The target is an NAD(P)-binding domain-containing protein from Leotiomycetes, possibly one domain of it: MLPIIGFFGATGGCAAACLAYCLREGYTCTALVRNADKLTKLLSAHDISASTIAAQLTVIVGNVKNAEDVRKTLFSNSGSCVDIVISGLGAAPTWKAGALVPSIDDPTVCTEATTLILSTLRAGLGDTPKQKPFIAVISTTGMSEHGRDIPLLYVPLYHWLLKVPHKDKKAMEELIIGAKDEGLIRDYCSVRATLLTDGEELGMGKIRAAVEGEDNLGEGAIGYTISRRDVGLWIFEEIVKKYQVGETTEEGRPVRGIARITY

The starting binder is a nanobody (VHH): QVQLVESGGGLVQPGGSLRLSCAASGFIFKGYTMNWVRQPPGKGLEWVSDIFSNPVVATYVDSVEGRFTIIRDNDKKMVYLQMTSLKTEDTAVYYCAKDLGYAGINLFFHEGQGTQVTVSS

Structure prediction before any mutation:
């Protein structure tokens, strides 16, 4: 039995690539999007047929800040929760020429959306849920508590130019960790990617990954860029494919915790 | 050095059309999403449109959907914005902007002087 996956921010390039892999491999998915045409165009450009979309994907057209739209994405009409949540949400910051710090039109979108996703899960799962979702979120490097996780050349960029988006992403991660600690979700992975390109998929053999922990694991996988296609591939291979419905053994388990990925 | 040079702005009546151009240099153009942003008089920057490079997919802010078309030419390192059915609310300085690639948040870098679009009767 394949897991059912719910997507937020599915028109983001990383999430769209992951969704395309899921649909190609026969997974049933839901996606909350503002613009169904954009999602259809992205999936068609990833060579996903209209018949595959119709058979495997439920598209919710709405707003991640609307509780009913979030509920429809997380729960079927029969009340069953998705097994995996993948969130690629982010704000669209702007940068005026000569400015040292970008403007952001929605500086707390990740935090607000994640809060609503978690409260919606709390309401819909009840007091003794049979199965709790695994949650994967797309985050960024430059936030490690275990030392430097970015190249030295990026340090001024991250400390001066990305402070506001880092604050939102850090708050999002804290919410997810708290949800695991309180028993609301099965487990989580925060996927901290380096700067993204629209480059070719280079494949799993080119992706370096390190999971952060007390053993200073943040020293591995320090790099400059990764393509959006390869972030999507990594999430598919290390999280979606490794998730088994009802399985509790270590074999075939998704990557958990704070994972940094880069070339 | 990243350089983005916008052109094609002008004065047009409501309902009219314009095509903006952006010449890009100093980076691997086909590796990045390109954007149009605008600054209305006395206001901050507003995102208008983007176009991914791989796959090539365009998106728009709701207020311009159906009226504006963003186009890229990777061989010529050009981005265009074809604007139709222009409204007075579209009056702004328009800037071309390169995506910086921050995960989960589209971060834009722009360097040009912009091109003025004025829609007035």
């Amino acid at each position: 039995m394949l897991p059912i996956i719910g997507f937020f921010g599915a028109t983001g390039g990383c999430a769209a690539a992951c969704l395309a892999y899921c649909l190609r491999e026969g997974y049933t998915c839901t996606a909350l999007v503002r613009n169904a045409d954009k999602l259809t165009k992205l999936l068609s450009a990833h060579d996903i047929s209209a018949s595959t979309i119709a058979a495997q994907l439920t598209v919710i057209v709405g707003n991640v800040k609307n509780a009913e739209d979030v509920r429809k994405t997380l729960f079927s009409n029969s009340g069953s929760c998705v097994d995996i949540v993948i969130s690629g949400l982010g704000a669209a910051p702007t940068w005026k020429a000569g400015a040292l710090v970008p403007s952001i039109d929605d500086p707390t979108v990740c935090t607000e959306a994640t809060t609503l996703i978690l409260s919606t899960l709390r309401a819909g799962l009840g007091d003794t849920p049979k199965q709790k979702p695994f949650i994967a979120v797309i985050s960024t490097t430059g936030m490690s508590e275990h030392g430097r996780d970015i190249p030295l050349l990026y340090v001024p960029l991250y400390h001066w130019l990305l402070k506001v988006p880092h604050k939102d992403k850090k708050a999002m991660e804290e919410l997810i960790i708290g949800a695991k600690d309180e028993g609301l979700i099965r487990d989580y992975c925060s996927v901290r990617a380096t700067l993204l390109t629209d480059g070719e998929e280079l494949g799993m053999g080119k992706i370096r990954a390190a999971v952060e922990g007390e053993d200073n694991l943040g020293e591995g996988a320090i790099g400059y860029t990764i393509s959006r296609r390869d972030v999507g591939l990594w999430i598919f291979e290390e999280i979606v494919k490794k998730y088994q419905v009802g399985e509790t053994t270590e074999e075939g388990r998704p990557v958990r915790g704070i994972a940094r990925i880069t070339y | 050095q990243v350089q983005l040079v916008e052109s094609g702005g002008g004065l047009v009546q409501p309902g009219g059309s314009l095509r903006l151009s952006c010449a890009a240099s100093g980076f691997i153009f086909k590796g990045y999403t390109m954007n149009w942003v605008r600054q209305p008089p006395g206001k901050g920057l507003e995102w208008v449109s983007d176009i991914f490079s791989n796959p090539v997919v365009a998106t728009y802010v709701d207020s311009v959907e159906g009226r504006f078309t963003i186009i890229r030419d990777n061989d010529k390192k050009m981005v265009y914005l074809q604007m139709t059915s222009l409204k007075t609310e579209d009056t702004a300085v328009y800037y071309c902007a390169k995506d910086l690639g921050y995960a989960g948040i589209n971060l834009f870098f722009h360097e040009g002087q912009g091109t003025q679009v004025t829609v007035s009767s």

The site includes the target's Thr194–Glu201 loop, nearby Arg228 and Arg229, a patch around Leu162 and Pro165, the stretch from Gly90 to Trp95, and a helix spanning Lys38 to His46. Numbering is sequential along each chain, not by antibody convention. All structures and effects here are predicted, with no binding measurements behind them.

## P55G

Binder Pro55 rests against target Ala45 and His46. With P55G, predicted binding worsens sharply, and the starting design remains the current lead. No reliable pose emerges, but glycine plausibly gives up both the ring's packing and its restraint on the backbone.

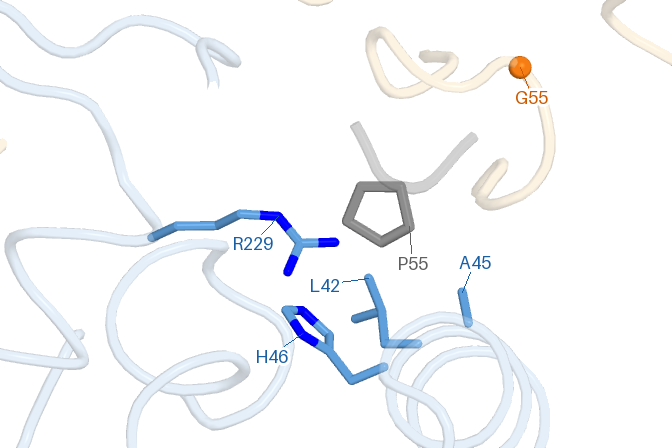
P55G overlaid on the earlier pose, with the old side chain gray, the new one orange, and target residues including Ala45 and His46 blue. Throughout, dashed lines are the polar contacts of just the one model drawn; the text counts only contacts that most of the models share.

## G104E

Binder Gly104 shares a backbone hydrogen bond with target Gly90. The G104E mutation boosts predicted affinity, and this variant becomes the current lead. The glutamate touches target Gly12 and Cys14, hydrogen-bonds to the backbone of Gly13 and Cys14, and forms a salt bridge with Arg228. Backbone amides beside a positive charge suit a carboxylate, which probably outweighs binder Ala103 losing contact with target Leu196.

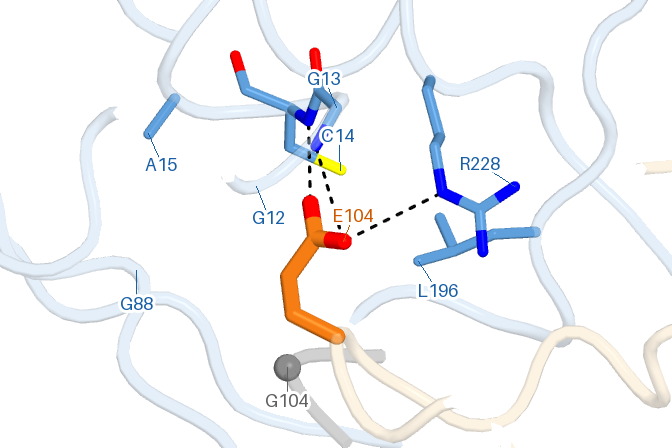
G104E beside target Gly12, Gly13, Cys14 and Arg228.

## P55L and L100M

Binder Pro55 sits on target Ala45 and His46, while Leu100 only grazes target Leu162, Leu195 and Leu196. In the P55L/L100M variant, the binder's modelled hold is much weaker, and neither mutation is kept. There is no dependable pose. Losing the proline could suffice, as with P55G, but methionine's share is unknown.

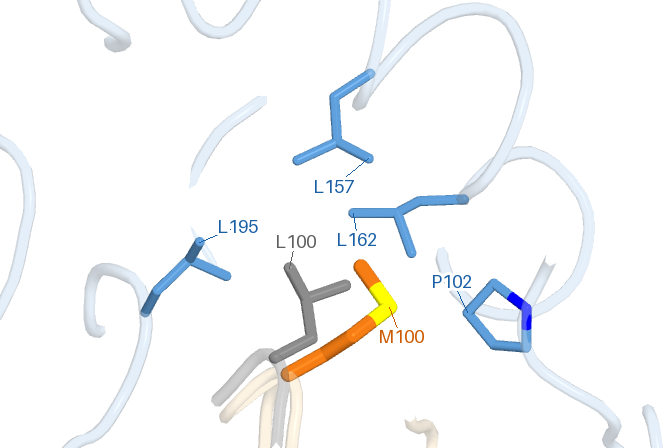
L100M near target Leu157, Leu162 and Leu195.

## G31D and Y102L

Binder Gly31 pairs with the backbone of target Asp198. Binder Tyr102 lies against target Thr140, Leu162, Pro165, His166 and Leu195, hydrogen-bonding to His166. With G31D and Y102L, predicted binding worsens, so the current lead stands. Asp31 preserves the backbone bond, but Leu102 reaches only the two target leucines, and binder Ile105 leaves target Gly90. The missing tyrosine is the likelier cause.

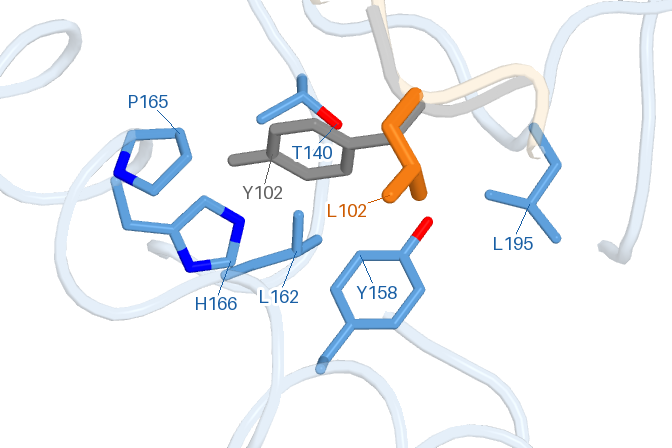
Y102L among target Leu162, Pro165, His166 and Leu195.

## V57W and E104L

Binder Val57 touches target Lys41 and Leu42, and Glu104 engages target Gly12–Cys14 and Arg228. The V57W and E104L mutations compromise predicted affinity and are dropped. Trp57 additionally reaches target Lys38, but binder Phe52, Asn54 and Thr59 lose packing. Leu104 lies against target Pro165 and Lys169 without glutamate's polar bonds. Either crowding or the lost charge could be responsible.

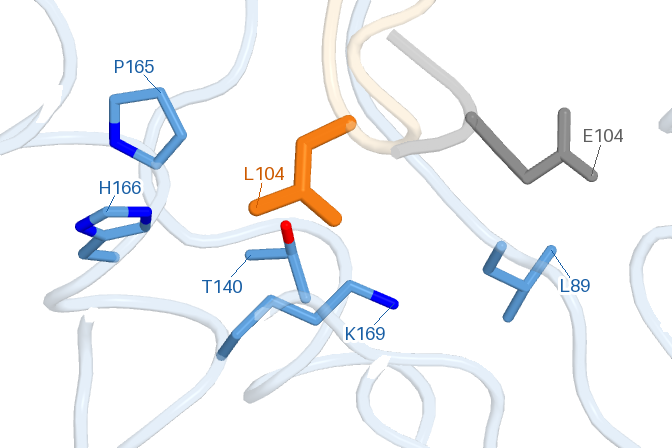
E104L near target Pro165 and Lys169, with the old binder overlaid on the new pose.

## G101D and Y102T

Binder Gly101 bonds to the backbone of target Leu196, and Tyr102 covers the patch around target His166. In the G101D/Y102T variant, the computed hold is weaker, leaving the current lead in place. Asp101 keeps the backbone bond and adds a salt bridge to target Arg228. Thr102 hydrogen-bonds to target Thr140 and touches Leu162, and binder Leu100 and Ala103 gain contacts. These gains apparently cannot replace the aromatic ring.

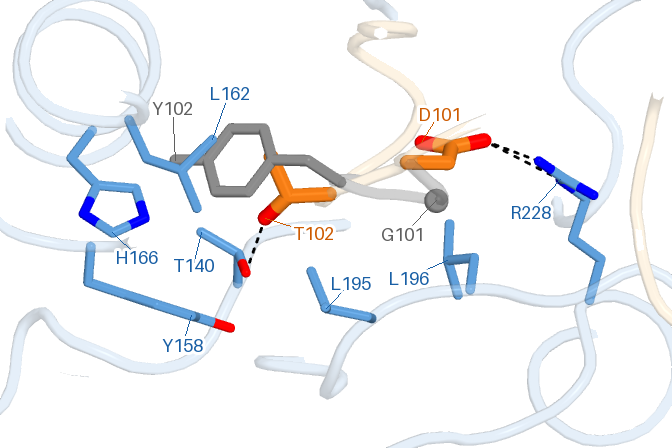
G101D and Y102T with target Thr140, Leu162, Leu196 and Arg228.

## Y102L

Binder Tyr102, with its broad packing and bonds to target His166, now changes alone. With Y102L, predicted binding worsens greatly, and the mutation is dropped. Leucine again touches only target Leu162 and Leu195, suggesting that tyrosine's reach and hydroxyl matter. The loss is milder when G31D is also present, a difference the contacts do not explain.

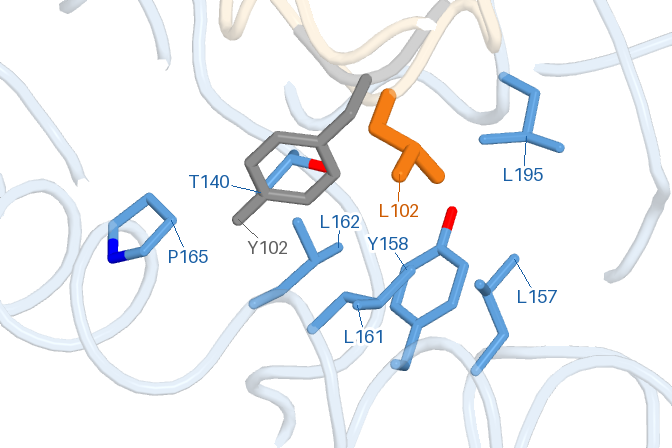
Y102L beside target Leu162, Pro165 and Leu195.

## S53H and Y102F

Binder Ser53 touches target Asp198 and bonds to it through the binder backbone, while Tyr102 bonds to target His166. The S53H and Y102F mutations severely compromise predicted affinity and are not kept. The pose is uncertain. Histidine may crowd the target loop, and phenylalanine lacks the hydroxyl, but their effects cannot be separated.

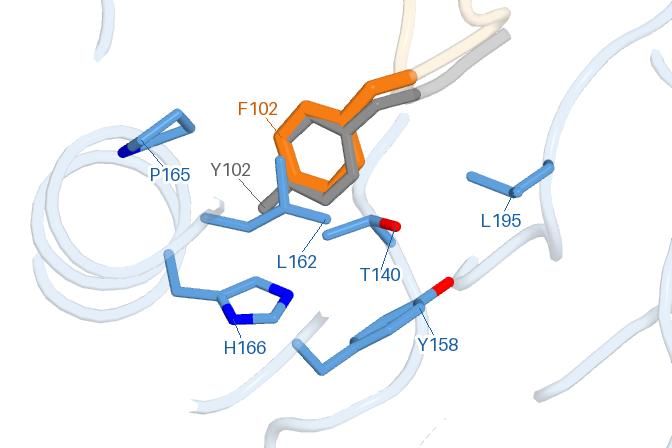
Y102F near target Thr140, Pro165 and His166.

## S53Y and E104I

Binder Ser53 adjoins target Asp198, and Glu104 links target Gly13, Cys14 and Arg228. In the S53Y/E104I variant, the modelled hold is far weaker, so the current lead stays. The binder cannot be placed with confidence. Added bulk at 53 and loss of the carboxylate are both plausible causes.

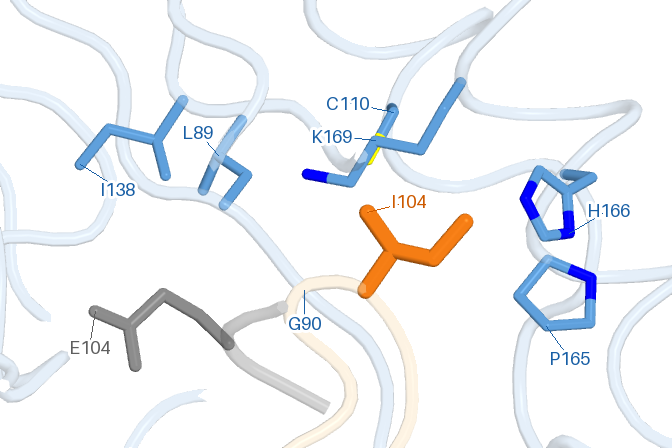
E104I overlaid on the earlier pose, near target Gly90, Ile138 and Lys169.

## Y32H and E104V

Binder Tyr32 leans on target Thr197, and Glu104 bonds to target Gly13, Cys14 and Arg228. With Y32H and E104V, predicted binding worsens sharply, and neither carries forward. His32 merely brushes target Asp198. Val104 touches target Ser139 and Lys169 and shares a backbone bond with Ala91, probably a poor exchange for glutamate's interactions, though Y32H may also contribute.

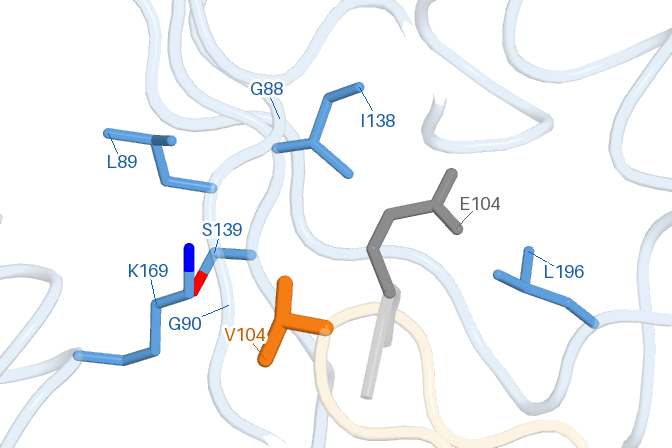
E104V among target Gly90, Ser139 and Lys169.

## T59I and G101N

Binder Thr59 contacts target Lys38, and Gly101 pairs with the backbone of target Leu196. The T59I and G101N mutations greatly compromise computed affinity and are dropped. With no trustworthy pose, contacts cannot explain the loss.

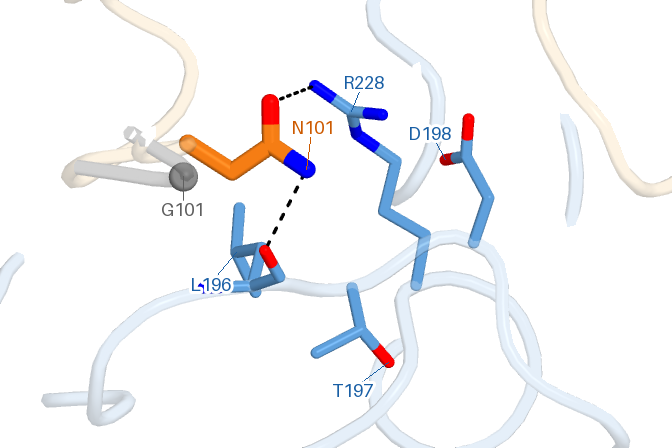
G101N near target Leu196, Asp198 and Arg228.

## N54V and F108L

Binder Asn54 hydrogen-bonds to target Arg229 and the Gly199 backbone, while Phe108 rests on target Pro93 and Trp95. In the N54V/F108L variant, the predicted hold is weaker, and the current lead is unchanged. Leu108 trades packing for a backbone bond to target Trp95, and Val54 makes little contact. Valine's side chain cannot reproduce asparagine's hydrogen bonds, which likely contributes.

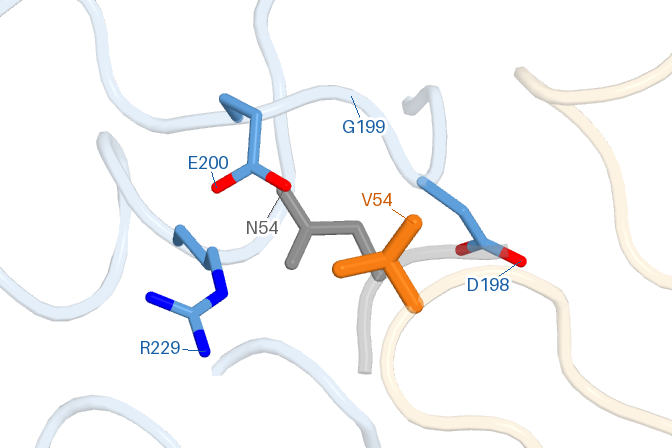
N54V beside target Asp198, Gly199, Glu200 and Arg229.

## T33Y

Binder Thr33 hydrogen-bonds to target Asp198 through both backbone and side chain. With T33Y, predicted binding worsens, and the mutation is not kept. Tyrosine lies against target Asp198 and bonds to Arg228, while binder Leu45 and Asn54 gain backbone bonds. Threonine's lost bonds to the aspartate appear to be worth more.

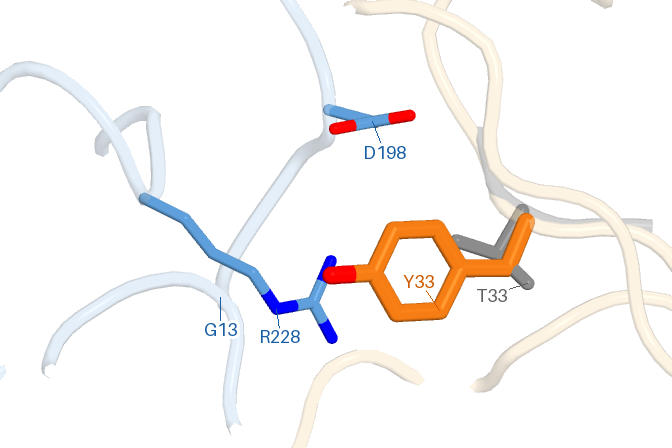
T33Y with target Gly13, Asp198 and Arg228.

## G31D and A103P

Binder Gly31 bonds to the backbone of target Asp198, and Ala103 only skims target Ser139, Thr140, Lys169, Leu196 and Arg228. The G31D and A103P mutations boost predicted affinity and join G104E in the current lead. Asp31 keeps the same bond. Pro103 nestles against target Ser139, Thr140, Ala193 and Leu196, and its backbone bonds to Lys169. Binder Glu104 gains contact with target Gly88 and Ile138 but loses its salt bridge. Proline may fill space and stiffen the loop, although Asp31 could share the credit.

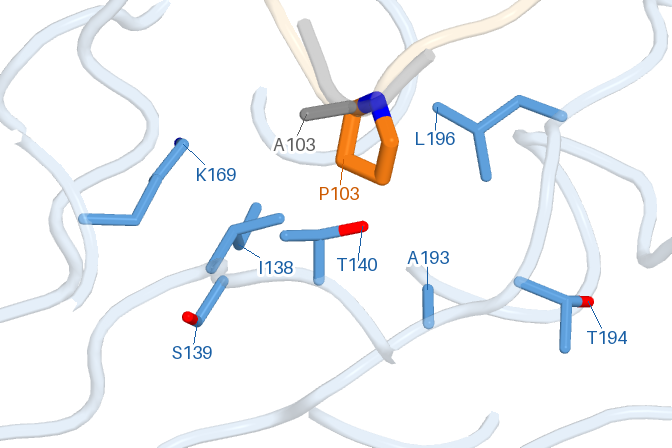
A103P among target Ser139, Thr140, Lys169, Ala193 and Leu196.

## F52S and F108I

Binder Phe52 touches target Leu42, and Phe108 touches target Pro93 and Trp95. In the F52S/F108I variant, the modelled hold is stronger, making it the current lead. Ile108 keeps both partners, while Ser52 hardly meets the target. The backbones of binder Asn54 and Ala58 gain bonds to target Arg229 and Lys41, respectively. Less bulk at 52 may let that loop settle, but neither mutation is tested alone.

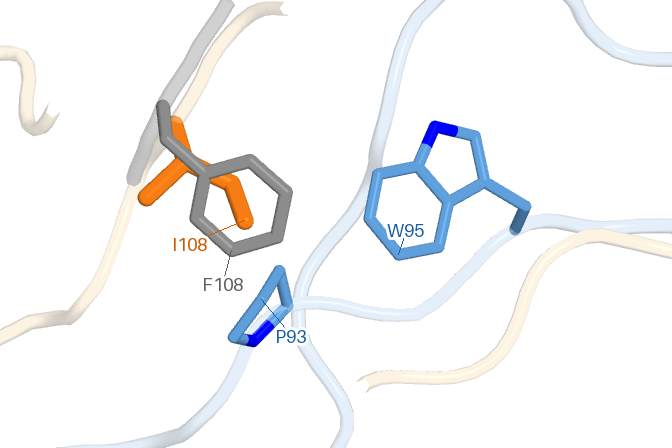
F108I against target Pro93 and Trp95.

## The resulting design

The best design overall carries G31D, F52S, A103P, G104E and F108I, and is predicted to bind far better than the start. Its interface is confidently modelled and again includes the salt bridge from binder Glu104 to target Arg228.

Its sequence is: QVQLVESGGGLVQPGGSLRLSCAASGFIFKDYTMNWVRQPPGKGLEWVSDISSNPVVATYVDSVEGRFTIIRDNDKKMVYLQMTSLKTEDTAVYYCAKDLGYPEINLIFHEGQGTQVTVSS

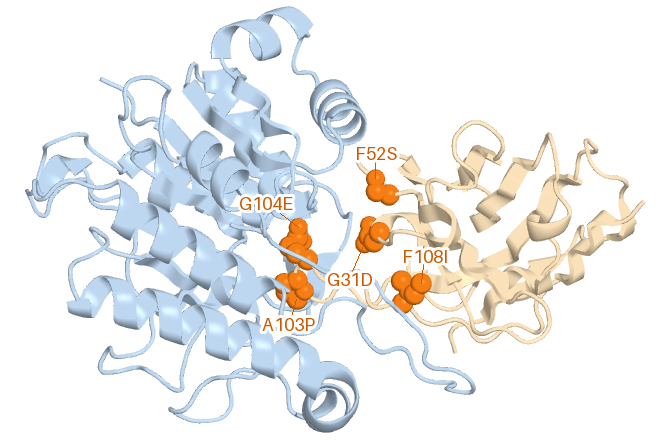
The final complex, with the target pale blue, the binder pale orange, and side chains that differ from the start as orange spheres.

The predictions favor glutamate at binder position 104, facing target Gly13, Cys14 and Arg228, and tyrosine at 102, covering the patch around target His166. They also favor proline at 55 against the target helix and threonine at 33 for hydrogen bonds to target Asp198. Single mutations support each of these.

Paired mutations more tentatively favor a binder with Asp31, compact Pro103, hydrogen-bonding Asn54, hydrophobic Ile108, and small residues at 52, 53 and 101. The predictions argue against a hydrophobic side chain at 104, a shorter one at 102, bulky rings at 33 or 53, and giving up the proline at 55.